The target was large subunit ribosomal protein L7A from Eubacteriaceae, or possibly one domain of it.

Target sequence: MLNKLGCSKNRVVGFKQTRKAIQEGRAKVVFLAKDVEKNLLEKIEELCKINNVELIYITTMKELGKACNIDVKAACAALIYDK

Starting nanobody (VHH), numbered sequentially along the chain: QVQLQESGGGLVQAGGSLRLSCAASGSVTSKNPMGWYRQAPGKQREFVAISFRDVTVYAGSVKGRFTISRDNAKNTVYLQMNSLEPEDTAVYYCNVQKGRDSYWGQGTQVTVSA

The predicted pose of the binder on its target:
Amino acid sequence: MLNKLGCSKNRVVGFKQTRKAIQEGRAKVVFLAKDVEKNLLEKIEELCKINNVELIYITTMKELGKACNIDVKAACAALIYDK
Amino acid sequence: QVQLQESGGGLVQAGGSLRLSCAASGSVTSKNPMGWYRQAPGKQREFVAISFRDVTVYAGSVKGRFTISRDNAKNTVYLQMNSLEPEDTAVYYCNVQKGRDSYWGQGTQVTVSA
């Protein structure tokens, strides 16, 4: 099954939605922009570590937003298992 | 240590195709995300595609035209580029992630002429 970050049916975007998906066990993989504020970077990294969620880095928030097919920057996003 | 060897770049006419390859050596496994970025003259490096297990992600500008694939037995990632446009002209860089650390290849030039 091909998972696509650019399809809103299969992902969430932003810190609150990503945190919720991680904590609820719905996050298949998390994407994190490297140019976010250090505190946010560390919070998502810790959440992924604690919950055994795989983490992929994208260089900038601008590029992550483009990968999500949205008009704004994105600090983080998650692909989710099910609809 | 990680070493990346890129190949397959070149000059191609618009509408044409190229296939890039990137062989990783050292401590790279199927658990390390691998992908491609590109940098056009005077622009910032931008995300193109990433492959991690059964997950593939593409930049919107290349979706449907580019296909990333991976041979874990060879620790090699490929980028099949179809329907190339002059705007695809850039140096293409292979990337491997190990935790927060990123490893980059030397880059391979792709030039698409009108």

All structures and outcomes described here were predicted by computer, and none was tested experimentally.

## Trial 1: P33F and G99M

Swapping P33F in CDR1 and G99M in CDR3 gave a design that ranked far lower than the start. The binder's P33 had rested against target I56, while its G99 only grazed target Y57. After the swaps, the nanobody could not be placed on the target with confidence, so there were no new contacts to interpret.

Both swaps added bulk and replaced residues with unusual backbone behavior: proline is rigid and glycine flexible. Either could have disturbed its loop. The starting sequence remained the working design.

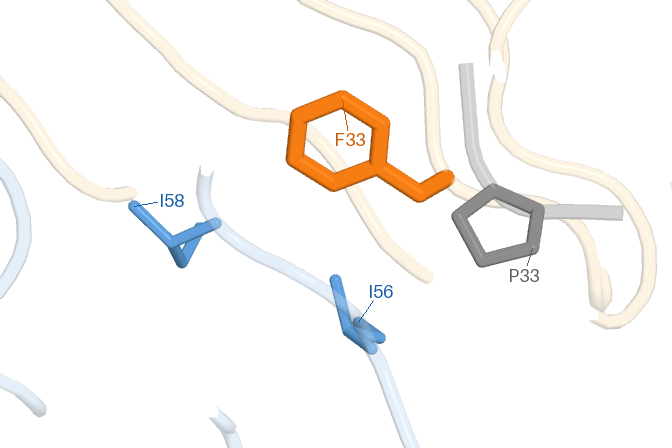
The binder's P33F swap near target I56 and I58, with the old side chain in gray, the new one in orange and target residues in blue. These views use one predicted model apiece and draw its polar contacts as dashes; a bond that most other predictions lack is treated as absent in the text.

## Trial 2: Q97I

The CDR3 swap Q97I was predicted to be strongly deleterious and was dropped. Glutamine had lain against target Y57 and formed a hydrogen bond to its backbone. With isoleucine, no reliable arrangement of the complex emerged. Isoleucine offers a hydrophobic surface, but its side chain cannot form hydrogen bonds, so the loss of that polar anchor was a plausible cause.

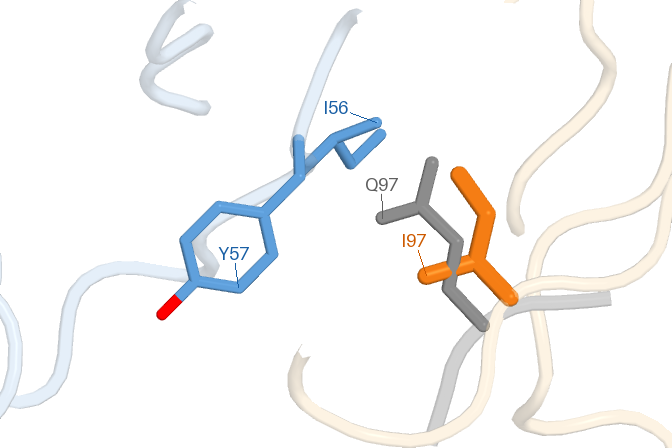
The binder's Q97I swap beside target I56 and Y57.

## Trial 3: R100H

With R100H, also in CDR3, the design ranked lower. Arginine had stretched along target L41 and Y57 and made a salt bridge with target E45, while its backbone hydrogen-bonded to target K34.

Histidine touched E45 and hydrogen-bonded to both E45 and Y57, but the salt bridge and the links to L41 and K34 were gone. A shorter, mostly uncharged ring apparently could not replace arginine's combination of reach and charge. R100 stayed.

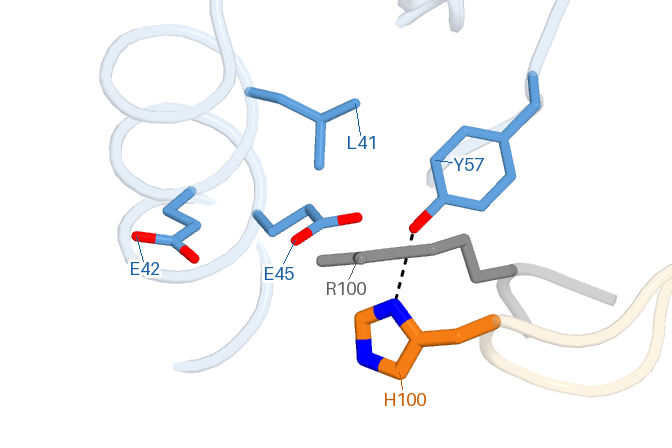
The binder's R100H swap among target L41, E42, E45 and Y57.

## Trial 4: V55L and Y58S

The CDR2 pair V55L and Y58S ranked higher and entered the working design. At binder position 55, valine had touched target L79, whereas leucine leaned on target V29. At position 58, tyrosine had only brushed target A67. Serine sat against target L2 and formed backbone-to-backbone hydrogen bonds with target N3 and L5. Because those bonds involved the main chain, serine may have helped by letting CDR2 lie alongside the target's N-terminal segment.

Contacts shifted elsewhere too. Binder Y37 traded its packing against target T59 for E63, and binder R45 gained a salt bridge with E63. Binder E46 settled against target K66 and was no longer near the like charge of E63, while binder P33 lost touch with target I56. With such a broad rearrangement, neither swap could be credited alone.

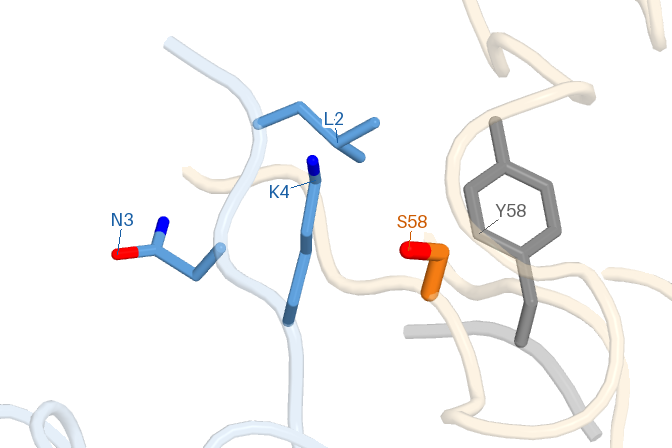
The binder's Y58S swap next to target L2, N3 and K4.

## Trial 5: S58T

S58T was predicted to be deleterious, so serine was retained. Threonine only skimmed target N3, K4 and L5, without serine's L2 contact or backbone hydrogen bonds. It adds just a methyl group, but that creates a branch right beside the main chain, which may have hindered the close pairing of the two backbones.

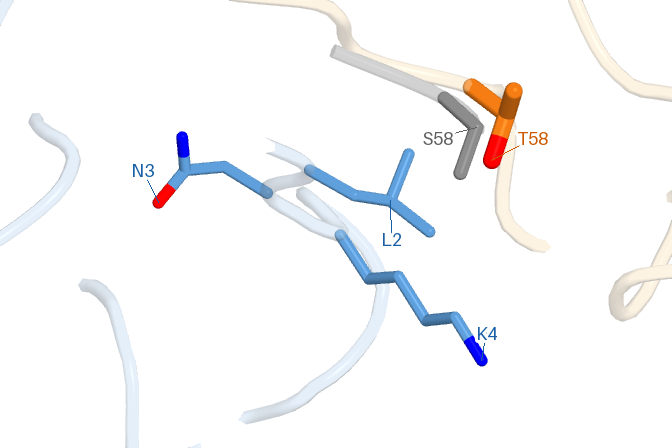
The binder's S58T swap beside target L2, N3 and K4.

## Trial 6: R53Y and V57M

Combining R53Y and V57M in CDR2 sent the design far lower in the ranking, and neither was kept. Binder R53 had formed a salt bridge with target E54, and binder V57 had nestled among target N3, L5, F31 and L79. The altered complex was too uncertain for its contacts to be read. A long methionine might have fitted poorly into valine's largely hydrophobic site, but its effect could not be separated from that of the tyrosine.

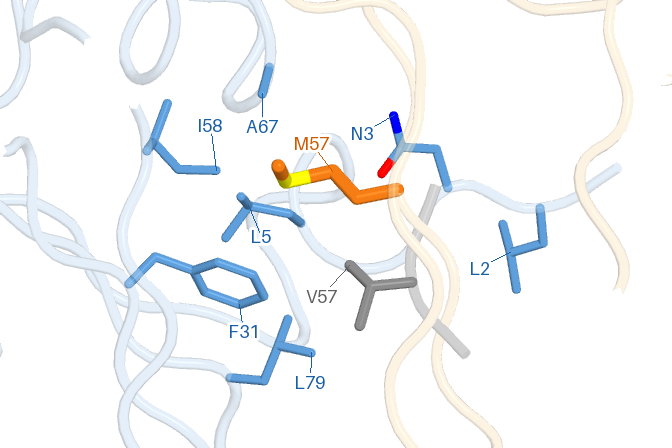
The binder's V57M swap with nearby target residues, including N3, L5, F31 and L79.

## Trial 7: R53A and T56M

Together, R53A and T56M were predicted to be about neutral, leaving the working design unchanged. Alanine gave up the salt bridge to target E54 and found no lasting partner. Methionine lost threonine's hydrogen bond to the backbone of target M1, but kept the main-chain bonds to target N3 and gained contact with target L2. Binder R45 also came to rest against target T59.

The salt bridge may have mattered little, or the new packing may have offset its loss. A neutral pair need not consist of two neutral swaps.

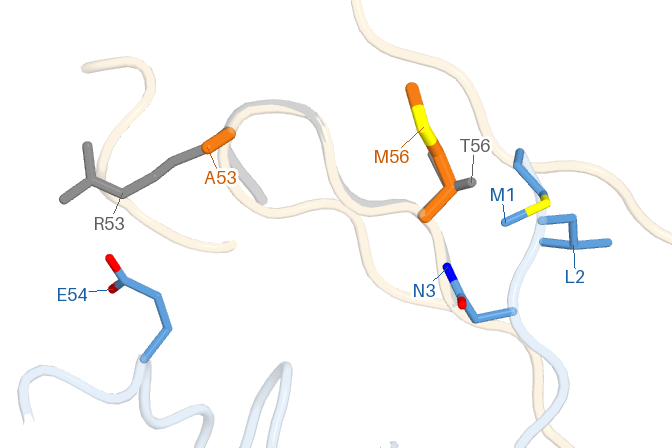
The binder's T56M and R53A swaps with target M1, L2, N3 and E54.

## Trial 8: R53K and S102D

The design carrying R53K in CDR2 and S102D in CDR3 ranked higher, and both swaps were carried forward. Lysine preserved arginine's contact and salt bridge with target E54. Aspartate turned serine's hydrogen bond with target K34 into a salt bridge. Placing a negative charge opposite that target lysine was a reasonable explanation for the gain, although R53K could also have contributed.

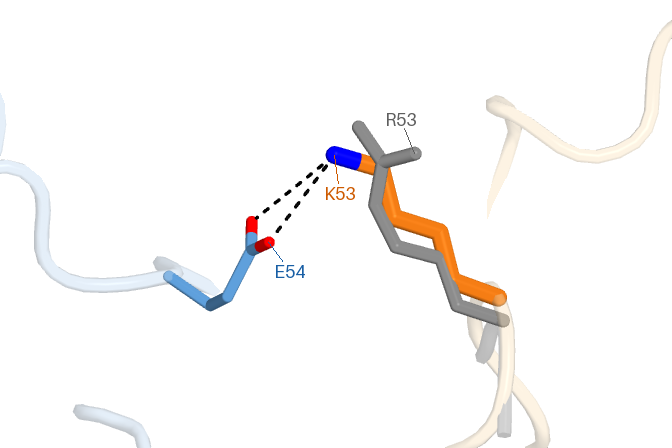
The binder's R53K swap opposite target E54.

## Trial 9: V57Y

On its own, V57Y ranked far lower and was discarded. The binder's new tyrosine still met target N3, F31 and L79, but lost L5 and reached target V29 and I56. Other contacts disappeared: binder F47 with target L5, binder I50 with target F31, and the packing of binder K53 against target E54.

The large ring probably crowded a site suited to compact valine and displaced its neighbors. A side chain can extend its own reach at the expense of the surrounding interface.

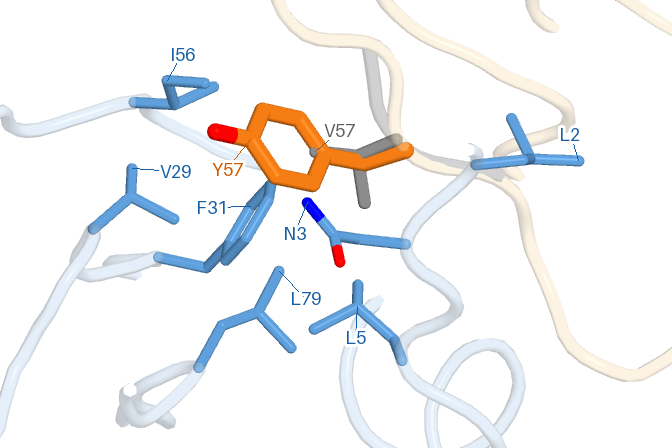
The binder's V57Y swap among target residues including N3, L5, V29, F31, I56 and L79.

## Trial 10: S58Q and G99S

S58Q with G99S ranked about level with the working design and was not adopted. Glutamine retained the contact with target L2 and the backbone bonds to N3 and L5, and also touched target K4. Serine at binder position 99, like glycine, hardly reached target Y57. This suggested that position 58 could accommodate a longer side chain, at least a flexible, polar one with no branch beside the backbone.

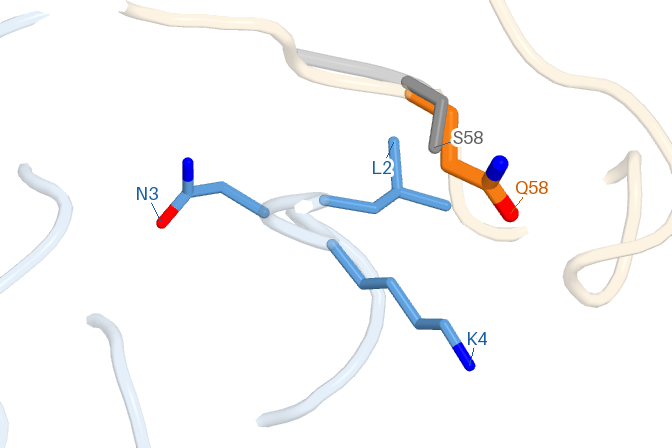
The binder's S58Q swap alongside target L2, N3 and K4.

## Trial 11: F52H

The CDR2 swap F52H was predicted to be beneficial and joined the working design. Phenylalanine had lain against target E54 and I56. Histidine kept the I56 contact and formed a hydrogen bond to E54. This patch placed an acidic residue beside a hydrophobic one, and histidine seemed to suit both, offering a ring nitrogen to the carboxylate and a flat face to the isoleucine.

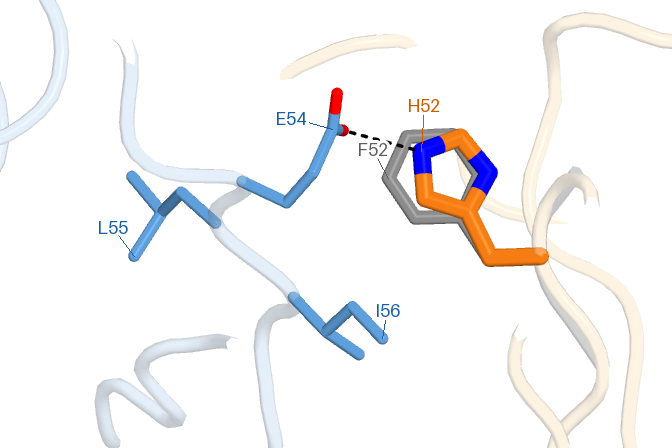
The binder's F52H swap near target E54, L55 and I56.

## Trial 12: T56L

After T56L, the design ranked higher and became the working design. Leucine surrendered threonine's hydrogen bond to the backbone of target M1, preserved the main-chain bonds to N3 and settled against target L2. Binder F47 and V57 both lost contact with target L5.

The hydrophobic contact between the two leucines apparently outweighed those losses. Methionine had made similar contacts in trial 7 without a net gain, perhaps because it fitted less well or because R53A masked a benefit.

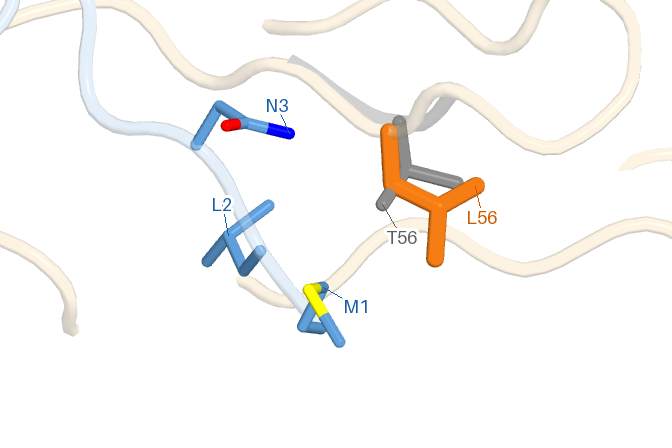
The binder's T56L swap beside target M1, L2 and N3.

## Trial 13: L56I and S58Y

The pair L56I and S58Y was predicted to be strongly deleterious and was set aside. Isoleucine at binder position 56 held the backbone bonds to target N3 but lost L2, possibly because it branches closer to the main chain than leucine. Tyrosine at 58 kept serine's contacts with target L2, N3 and L5. Farther away, binder Y37 lost its hydrogen bond to the backbone of target T59. This trial alone could not show which swap did the harm.

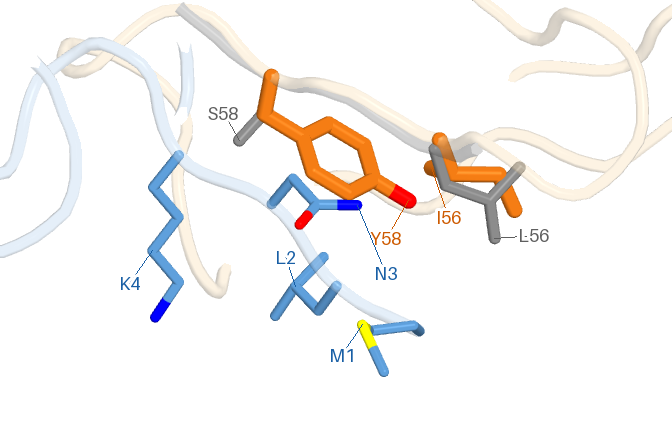
The binder's S58Y and L56I swaps with target M1, L2, N3 and K4.

## Trial 14: H52F and S58Y

Restoring two starting residues through H52F and S58Y ranked far lower, so the working design stood. Phenylalanine touched target E54 and I56 but could not supply histidine's hydrogen bond. Tyrosine preserved the backbone pairing with target N3 and L5, yet neither it nor binder L56 lay against target L2, although binder V57 regained target L5. Reversing F52H probably cost something, and the lost L2 packing may have added to it.

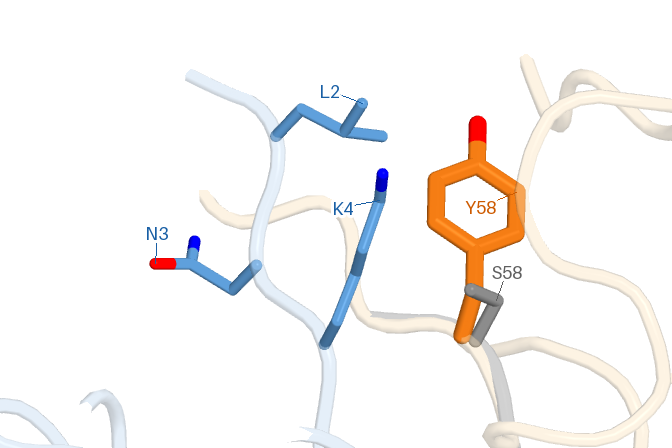
The binder's S58Y swap near target L2, N3 and K4.

## Trial 15: L56H and S58L

A design with L56H and S58L ranked far lower and was not retained. Histidine made only glancing contact with target N3, as did leucine with target N3, K4 and L5. Both positions lost their backbone hydrogen bonds and their hold on target L2. Binder I50 also parted from target F31, while binder V57 regained target L5. CDR2 appeared to have loosened from the target's N-terminal segment, though either swap could have been responsible.

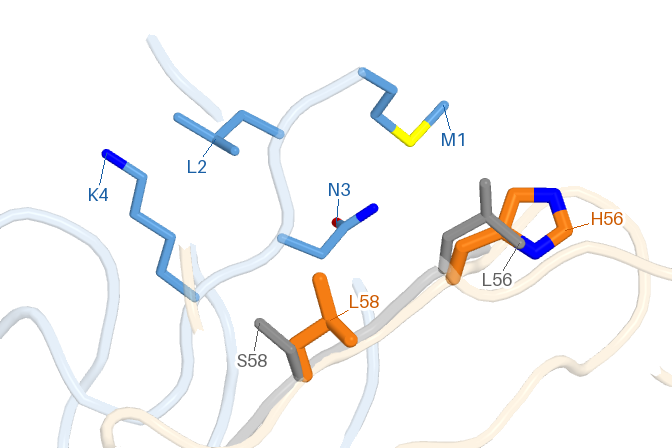
The binder's S58L and L56H swaps alongside target M1, L2, N3 and K4.

## Trial 16: S58Y

Made alone, S58Y was predicted to be strongly deleterious, and serine stayed. Tyrosine kept the contact with target L2 and the backbone bonds to N3 and L5. However, binder L56 lost L2, while binder V57 regained L5.

The ring may have interfered with the nearby leucine, but these modest contact changes did not fully explain so large a drop. The result did suggest that S58Y could account for much of the decline in trials 13 and 14, leaving the effect of L56I unresolved.

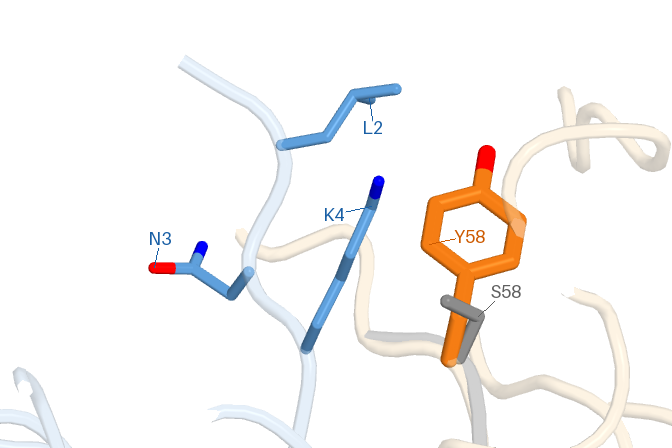
The binder's S58Y swap with target L2, N3 and K4.

## What the predictions favored

The best design overall came from trial 12. It carried F52H, R53K, V55L, T56L, Y58S and S102D, ranked far higher than the start and had a confidently predicted interface.

Final sequence: QVQLQESGGGLVQAGGSLRLSCAASGSVTSKNPMGWYRQAPGKQREFVAISHKDLLVSAGSVKGRFTISRDNAKNTVYLQMNSLEPEDTAVYYCNVQKGRDDYWGQGTQVTVSA

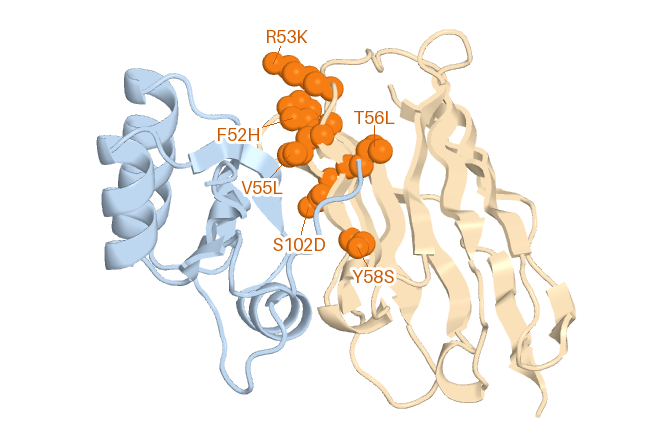
The whole final complex, with the target in pale blue, the binder in pale orange and side chains that differ from the start as orange spheres.

Much of the modelled interface rested on binder residues that were never swapped, so their preferences remained untested. Framework residues Y37, Q44, R45, E46, F47 and G60, together with A59, covered the target's I58, T59 and helical K62, E63, K66 and A67. Binder I50 lay against target F31 and I56.

In CDR2, the predictions favored backbone pairing with target N3 and L5, supported by leucine at binder position 56 against target L2, compact valine at 57 against target F31 and L79, and serine at 58, where glutamine also seemed tolerable. They preferred a hydrogen-bonding histidine at 52, facing target E54. Lysine at 53 opposite E54, and leucine at 55 against target K28 and V29, were favored only as members of pairs, and the charge at 53 was not clearly essential.

In CDR3, they favored polar side chains matched to their partners: glutamine at 97 for the backbone of target Y57, a long, positive arginine at 100 for target E45 and, on paired evidence, aspartate at 102 for target K34.

The predictions argued against tyrosine at binder positions 57 or 58, threonine at 58, isoleucine at 97 and histidine at 100, as well as added bulk at 33 and 99 together. Overall, they favored side chains that complemented the target's charges and hydrophobic patches while leaving room for its backbone hydrogen bonds to the binder.